The target is a bacterial GIY-YIG nuclease family protein.

Target sequence: MFPRLQSYQLFIKLSRDSEVQIGKLGLFRFPRGGYIYTGSAKAHMEKRIERHLSKHKKPRWHIDYLLEVKDARITQVARSEISECKLNKKTSGETLANGFGSSDCLNKCGSHLKFTGDT

Starting minibinder sequence: MTKAEMVTVSREIIAVLNRMFNTLYAEMKEKKRELKPGDKKLQKEIDDLDAIVFGLDDMQNRLHSIIDILQQ

The predicted pose of the binder on its target:
Amino acid sequence: MFPRLQSYQLFIKLSRDSEVQIGKLGLFRFPRGGYIYTGSAKAHMEKRIERHLSKHKKPRWHIDYLLEVKDARITQVARSEISECKLNKKTSGETLANGFGSSDCLNKCGSHLKFTGDT
Amino acid sequence: MTKAEMVTVSREIIAVLNRMFNTLYAEMKEKKRELKPGDKKLQKEIDDLDAIVFGLDDMQNRLHSIIDILQQ
């Protein structure tokens, strides 16, 4: 029996400071630098990742609003058998937008987007 | 209804939603290939399909999470 993938991470480079309206969550300032977004997909993982990589989509998830910014690009995608919440907790970084991608999180993660610094 | 029966029913629902998803996702991708600038009617059709496909994906993933809880 093969292990099942259930979560993924998007490694994102923001080349300039940006102020972004994240749907109804609010307006946030994102400094230039690296970001790691942790998401789940127990169904249709590859199609979800393909959608994240697409330039032409209507924003629906919080991450869509950040990825819509011209200066944001995905530099790497990692897939994991670990649950979204566990993977997010072991991911280092600063929380800049409380509630980002985590409104349904039962483990009170605070944010599924972490700022890893300007590199 | 027992937890085992709920899991069985949830898997059956996922299978139905997946069939709907695959049909409409394929239709949406075909329409995107045909889209030309200024075709507002086709763009509306694509947007409607995108909304439906997004909802079907969301429902399937939520049912998987429900199954995981029931099997704890």
């Amino acid at each position: 029996m093969f292990p099942r993938l259930q979560s993924y991470q998007l490694f994102i480079k923001l080349s300039r400071d940006s102020e972004v309206q994240i749907g109804k969550l609010g307006l946030f300032r994102f400094p230039r630098g690296g970001y790691i977004y942790t998401g789940s997909a127990k169904a249709h993982m590859e199609k979800r990742i393909e959608r994240h990589l697409s330039k032409h989509k209507k924003p629906r998830w919080h991450i869509d609003y950040l990825l819509e910014v011209k200066d944001a690009r995905i530099t790497q995608v990692a897939r994991s058998e670990i649950s979204e919440c566990k993977l997010n907790k072991k991911t280092s970084g600063e929380t800049l937008a409380n509630g980002f991608g985590s409104s349904d999180c039962l483990n009170k993660c605070g944010s599924h987007l972490k700022f890893t610094g300007d590199t | 209804m027992t937890k085992a029966e709920m899991v069985t029913v949830s898997r059956e629902i996922i299978a139905v939603l997946n069939r709907m998803f695959n049909t409409l996702y394929a239709e949406m991708k075909e329409k995107k290939r045909e889209l030309k600038p200024g075709d507002k009617k086709l763009q509306k059709e694509i947007d409607d399909l995108d909304a439906i496909v997004f909802g079907l994906d969301d429902m399937q993933n939520r049912l998987h999470s429900i199954i995981d809880i029931l099997q704890q």

None of these binders was made or tested, so every structure and binding effect here is a computed prediction.

Trial 1 was R33K, and we'd expect this variant to bind on par with the starting design. Arg33, on the binder's first helix, had no lasting contact with the target, and neither did the lysine. Exchanging one long, positive side chain for another outside the interface presumably changed little. The mutation was not kept.

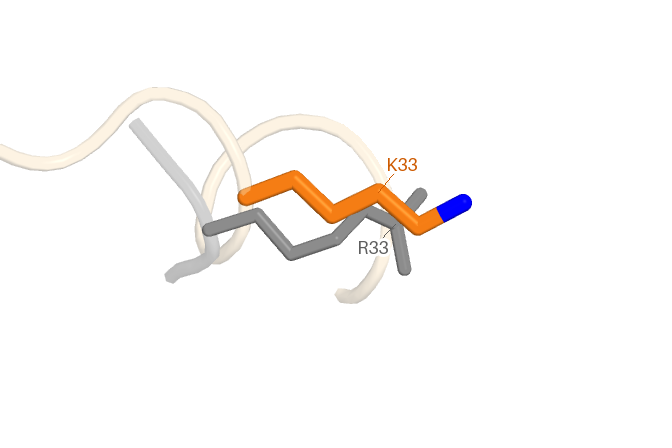
R33K is shown with the old side chain in gray and the new one in orange; target residues are blue in these close-ups, though none is near enough to appear here. The close-ups each come from a single predicted structure, whose polar contacts are dashed; the text follows the consensus of the predictions, so the two can differ.

Trial 2 was D57Y, which was predicted to bind far worse than the starting design. Asp57, on the binder's second helix, had rested against the target's His44 and Arg48 and formed a salt bridge with that arginine. The tyrosine variant could not be placed reliably on the target. A likely reason is that it lost the charge pairing while putting a bulky ring where a short side chain had fitted.

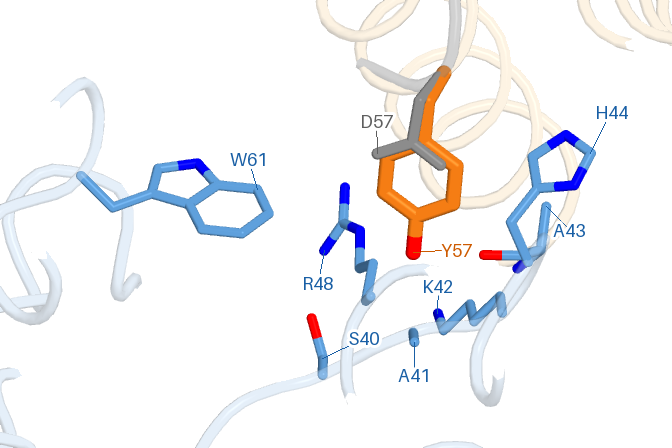
D57Y, laid onto the earlier design's pose, is shown with target residues including His44, Arg48 and Trp61.

Trial 3 combined F21H and N61V, which together appeared to strongly disfavor binding in the prediction. The binder's Phe21, on the first helix, had lain against the target's His44 and Lys47. Its Asn61, on the second, had hydrogen-bonded to the target backbone at Lys42 and Ala43. Histidine is more polar than phenylalanine, and valine's side chain cannot form hydrogen bonds, so either could have hurt. No dependable binding geometry emerged, and this trial could not divide the blame.

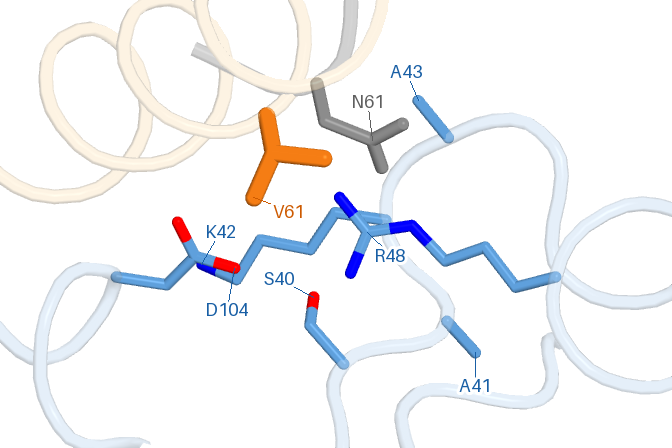
N61V is shown near target residues including Ser40, Lys42 and Ala43.

In trial 4, F21W left the design a weaker predicted binder than the start. Tryptophan kept position 21 aromatic, but the complex was too uncertain to show whether it retained phenylalanine's contacts with the target's His44 and Lys47. My inference is that being aromatic was not enough here, and that the ring's size and shape also mattered.

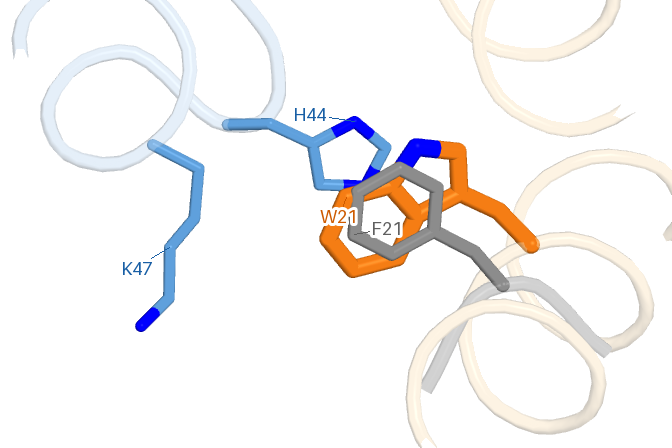
F21W is shown beside the target's His44 and Lys47.

Trial 5 paired F21S with F54W, a combination predicted to hinder binding relative to the start. Phe54, on the binder's second helix, had nestled against the target's Arg51, Arg60 and Trp61. Tryptophan would need more room there, while serine at binder position 21 would supply little of the surface that had covered the target's His44 and Lys47. Both are plausible costs, but the new contacts could not be established, and the pair was dropped.

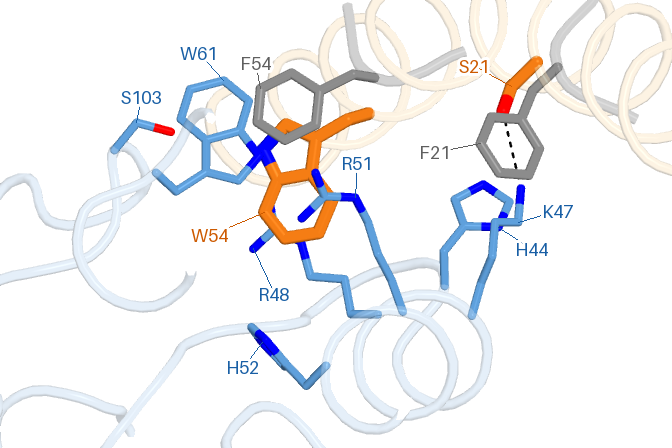
F54W and F21S are shown with target residues including His44, Lys47, Arg51 and Trp61.

For trial 6, the D58A variant, we'd expect binding about equal to the starting design's. Asp58, on the binder's second helix, had only grazed the target's Arg48, and alanine did the same. Elsewhere, the binder's Ser65 gained a hydrogen bond to the target's Lys42. In this design the aspartate seemed to contribute little, but removing it brought no clear advantage, so it stayed.

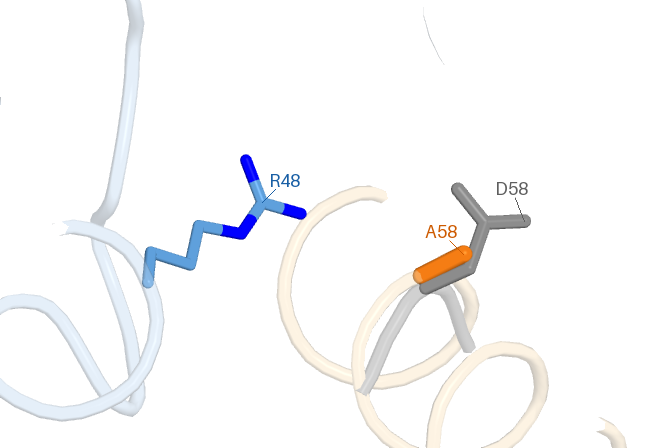
D58A is shown next to the target's Arg48.

Trial 7 was N61Y, modelled as binding about as well as the start. The tyrosine gave up asparagine's hydrogen bonds to the target backbone and instead lay along the target loop at Ser40, Ala41 and Lys42. The binder's Asp50 switched its salt bridge from the target's Arg60 to Arg51, and binder Ala51 took over from Phe54 in touching Arg60. The binder's Gln60 also stopped packing against the target's His44. These gains and losses may have roughly cancelled, and the mutation was not carried forward.

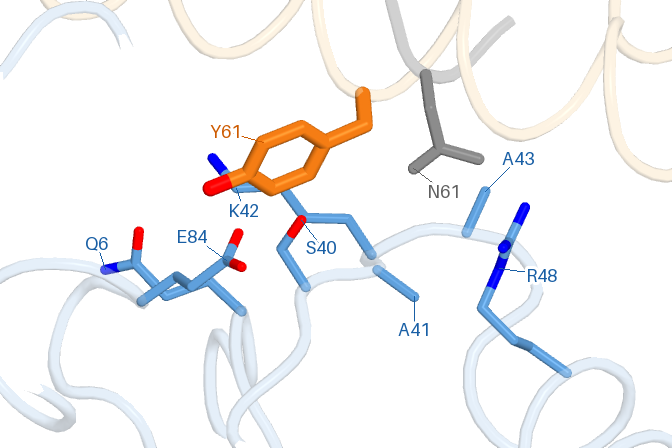
N61Y is shown with target residues including Ser40, Ala41 and Lys42.

Trial 8 brought in F21E and A51Q, and as a pair they appeared to disfavor predicted binding heavily. Glutamate might look like a natural partner for the target's Lys47, but the binder's Phe21 had been packing against that residue, and much of a lysine side chain is hydrocarbon. The binder's Ala51 had only brushed the target's Arg60. With no trustworthy complex to inspect, I'd suspect the lost ring, though the longer glutamine could also have contributed.

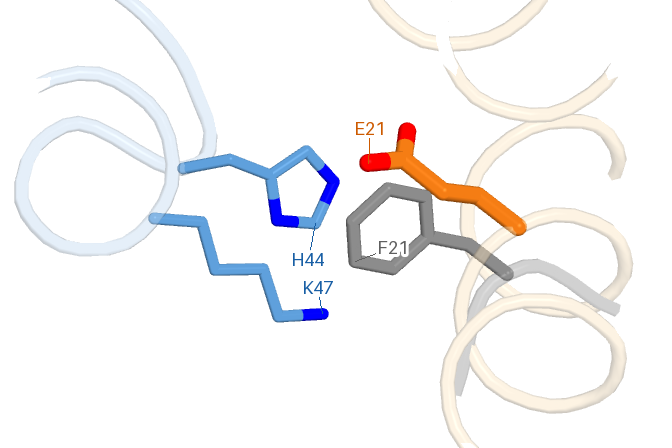
F21E is shown alongside the target's His44 and Lys47.

In trial 9, N61K left the design a stronger predicted binder than the start. In place of asparagine's backbone hydrogen bonds, the lysine packed against and hydrogen-bonded to the target's Ser40, and reached its Glu84 to form a salt bridge. That may have outweighed the cost of sitting near the target's Arg48, which is also positive.

Elsewhere, the binder's Asp50 moved from the target's Arg60 to Arg51, binder Phe54 traded target Arg60 for Lys47, and binder Gln60 lost its packing against target His44. The gain therefore need not have been entirely local. This variant became the best design so far.

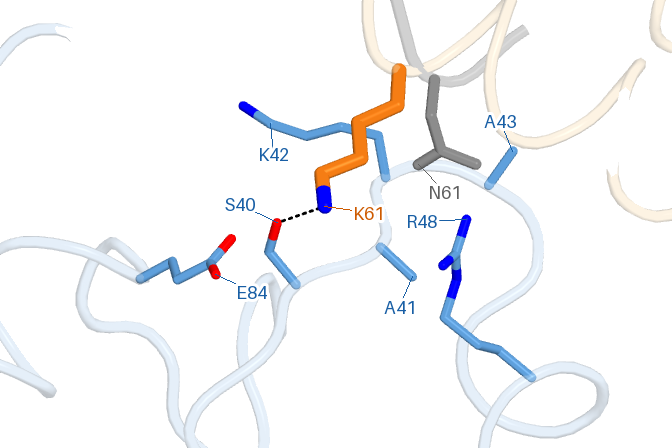
N61K is shown with target residues including Ser40, Arg48 and Glu84.

Trial 10 added D58L, which for this binder was predicted to hinder binding severely. In the Lys61 design, the binder's Asp58 had formed salt bridges with the target's Arg48 and Arg60, and both hydrogen-bonded to and leaned on its Trp61. Leucine could make none of those polar interactions, and the variant had no well-defined placement. Alanine had been tolerated in trial 6, when the aspartate was hardly engaged, so the position seems to have grown in importance, although leucine's bulk could also explain the difference.

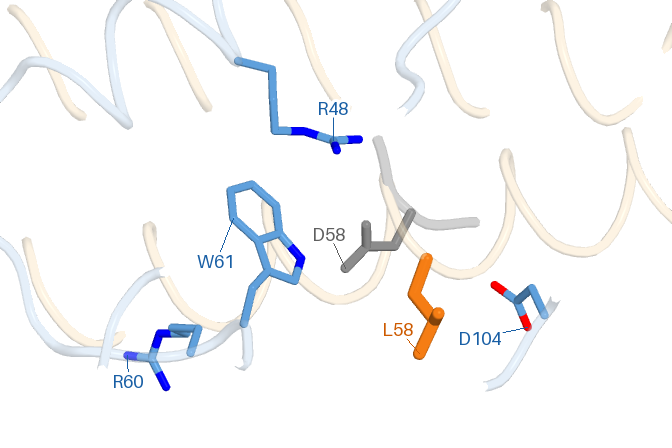
D58L is shown among the target's Arg48, Arg60, Trp61 and Asp104.

Trial 11 was Y25H, for which we'd expect weaker binding than for the best design so far. Tyr25, on the binder's first helix, had rested on the target's Lys47 and hydrogen-bonded to its Glu50. With histidine, the binder sat differently on the target, and the new side chain made only glancing contact with the target's Arg60 and Trp61. The shorter side chain probably could not provide both the packing and the hydrogen bond that helped hold the earlier orientation.

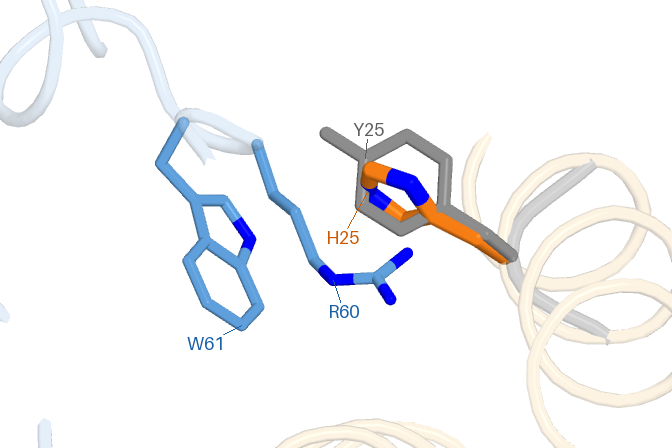
Y25H is shown with the old binder laid onto the new pose, near the target's Arg60 and Trp61.

Trial 12 combined Y25A and D47A, and versus the best design so far it was predicted to bind far worse. Alanine at binder position 25 removed the ring and hydroxyl that had met the target's Lys47 and Glu50. Asp47, on the binder's second helix, had been only lightly in touch with the target's Lys58. That makes the tyrosine the likelier loss, but the mutations were not separated and the resulting complex was unreliable.

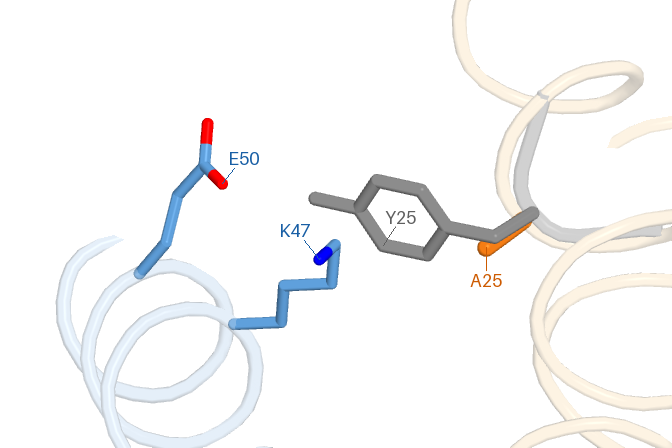
Y25A, laid onto the earlier design's pose, is shown with the target's Lys47 and Glu50.

Trial 13 took F21H on its own, and it appeared to strongly disfavor binding in the model. The binder's Phe21 had still been lying against the target's His44 and Lys47, whereas the histidine variant found no convincing fit. Unlike trial 3, this isolated the mutation. Together with the tryptophan result, it suggested that the site preferred a nonpolar ring of about phenylalanine's size.

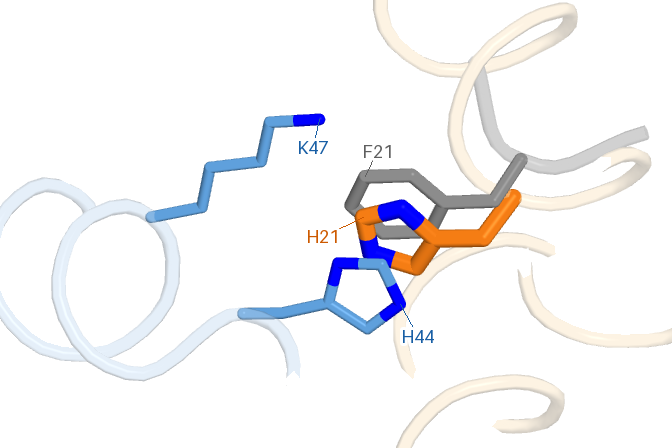
F21H is shown next to the target's His44 and Lys47.

In trial 14, N18D and H64Y together made for a stronger predicted binder than the best design so far. On the binder's first helix, Asp18 hydrogen-bonded to the target's His44, as asparagine had. On the second, Tyr64 lay against the target's Lys42, as histidine had. Since the partners were unchanged, the contacts do not explain the gain. A negative charge may suit this lysine- and arginine-rich surface, and tyrosine offers a broader face, but neither mutation can take the credit alone. Both were carried forward alongside N61K.

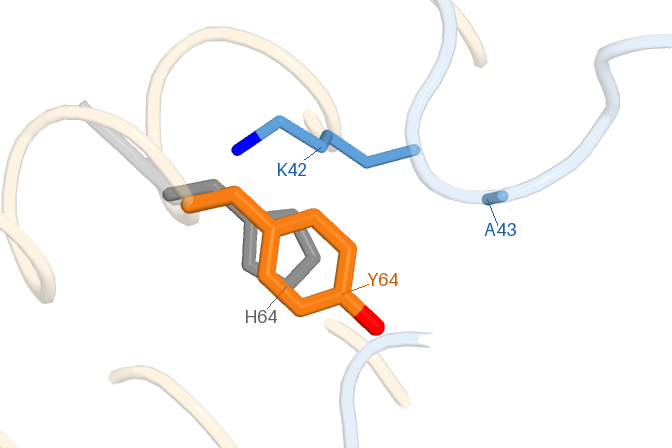
H64Y is shown with the target's Lys42 and Ala43.

Trial 15 was F54L, computed to hinder this updated binder's binding greatly. The binder's Phe54 had fitted against the target's Lys47, Arg51 and Trp61, while leucine touched Arg51, Arg60 and Trp61. The binder's Asn22 gained a hydrogen bond to target Lys47, but its Asp58 lost the salt bridge to target Arg48. Packing also disappeared between binder Asp47 and target Lys58, and between binder Asp57 and target His44. The flat ring may have seated the whole helix in a way that a branched side chain could not.

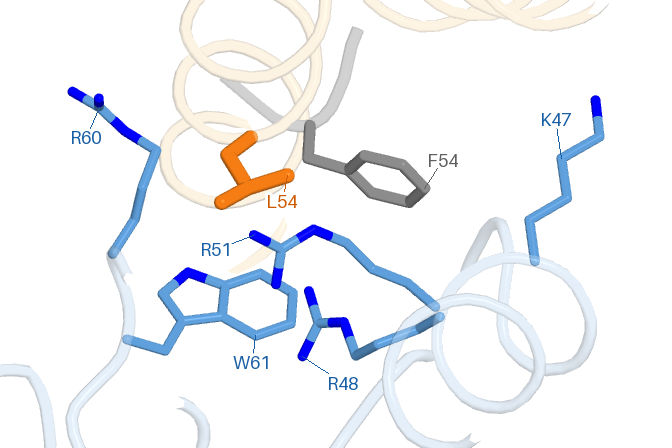
F54L is shown among the target's Lys47, Arg48, Arg51, Arg60 and Trp61.

For trial 16, N22I with F54L, we'd expect binding to be far weaker than for the best design so far. Asn22, on the binder's first helix, had only skimmed the target's His44, and the double mutant could not be positioned with any certainty. Losing the Phe54 ring had already been costly by itself, so the simplest reading is that isoleucine failed to compensate. Its own effect remained unknown.

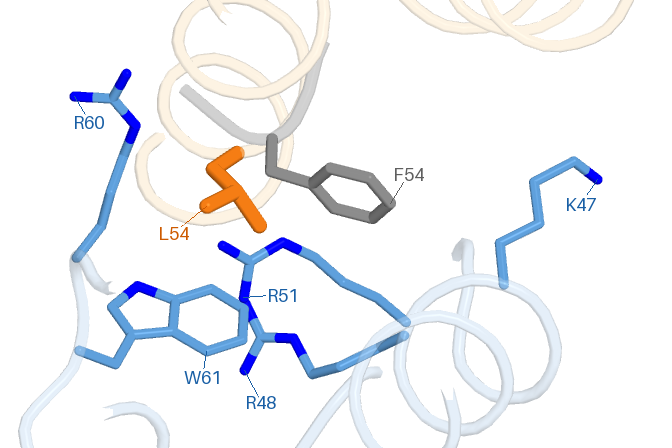
F54L is shown with target residues including Lys47, Arg51 and Trp61.

Trial 17 was K61N, a return to the original residue, and it was predicted to bind better than the best design so far. In the design carrying Asp18 and Tyr64, the binder's Lys61 no longer had its salt bridge to the target's Glu84, yet still sat near the target's positive Arg48. Asparagine kept the hydrogen bond and packing with target Ser40, removed the like-charge pairing, and added a hydrogen bond to the backbone of target Lys42. The binder's Tyr64 also gained contact with target Ala43, and its Ser65 hydrogen-bonded to target Lys42. Lysine was perhaps worthwhile only while it had an acidic partner. The reversion was kept.

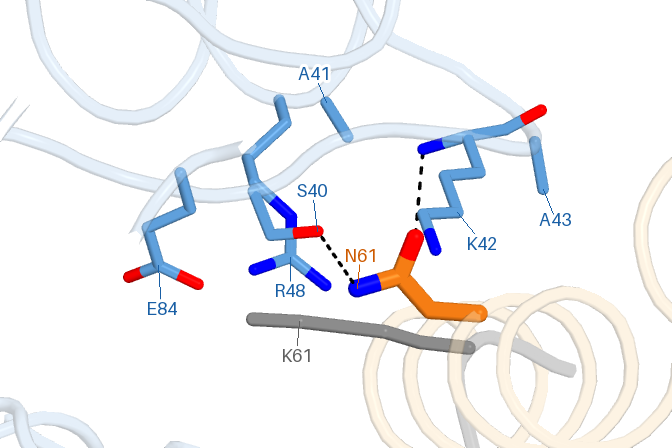
K61N is shown with target residues including Ser40, Lys42, Arg48 and Glu84.

The best design overall was the one from trial 17. It differed from the start only by N18D and H64Y, yet was predicted to bind far better, with a confidently modelled interface.

Final sequence: MTKAEMVTVSREIIAVLDRMFNTLYAEMKEKKRELKPGDKKLQKEIDDLDAIVFGLDDMQNRLYSIIDILQQ

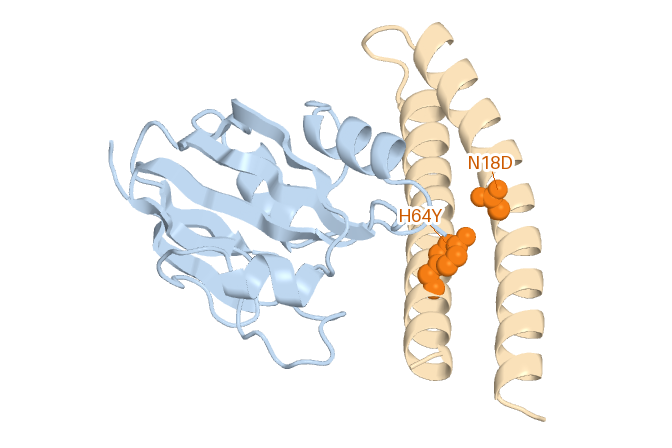
The whole final complex is shown with the target in pale blue, the binder in pale orange and the side chains that differ from the start as orange spheres.

For this target, the predictions favored aromatic rings laid against its basic side chains. On the binder, that meant Phe21 against the target's His44 and Lys47, Phe54 against its Lys47, Arg51 and Trp61, and Tyr25 spanning its Lys47 and Glu50. They also favored binder Asp18 and Tyr64 as a pair, facing target His44 and Lys42 respectively.

Around those rings, the preferred design matched the target's charges. Binder Asp57 and Asp58 paired with target Arg48, and replacing either with a bulky, uncharged residue was heavily penalized. Binder Asp50, Asp68, Lys29 and Arg62 met target Arg51, Lys42, Glu50 and Asp104 respectively, though those positions were never varied. At binder position 61, neutral asparagine suited the final design, while lysine came out ahead only when it reached the target's Glu84.

The predictions argued against a larger or more polar residue at binder position 21, a shorter one at 25, leucine at 54, and an unpaired positive charge near the target's Arg48. They also favored revisiting earlier choices, since the better side chain at position 61 changed once other parts of the interface had changed.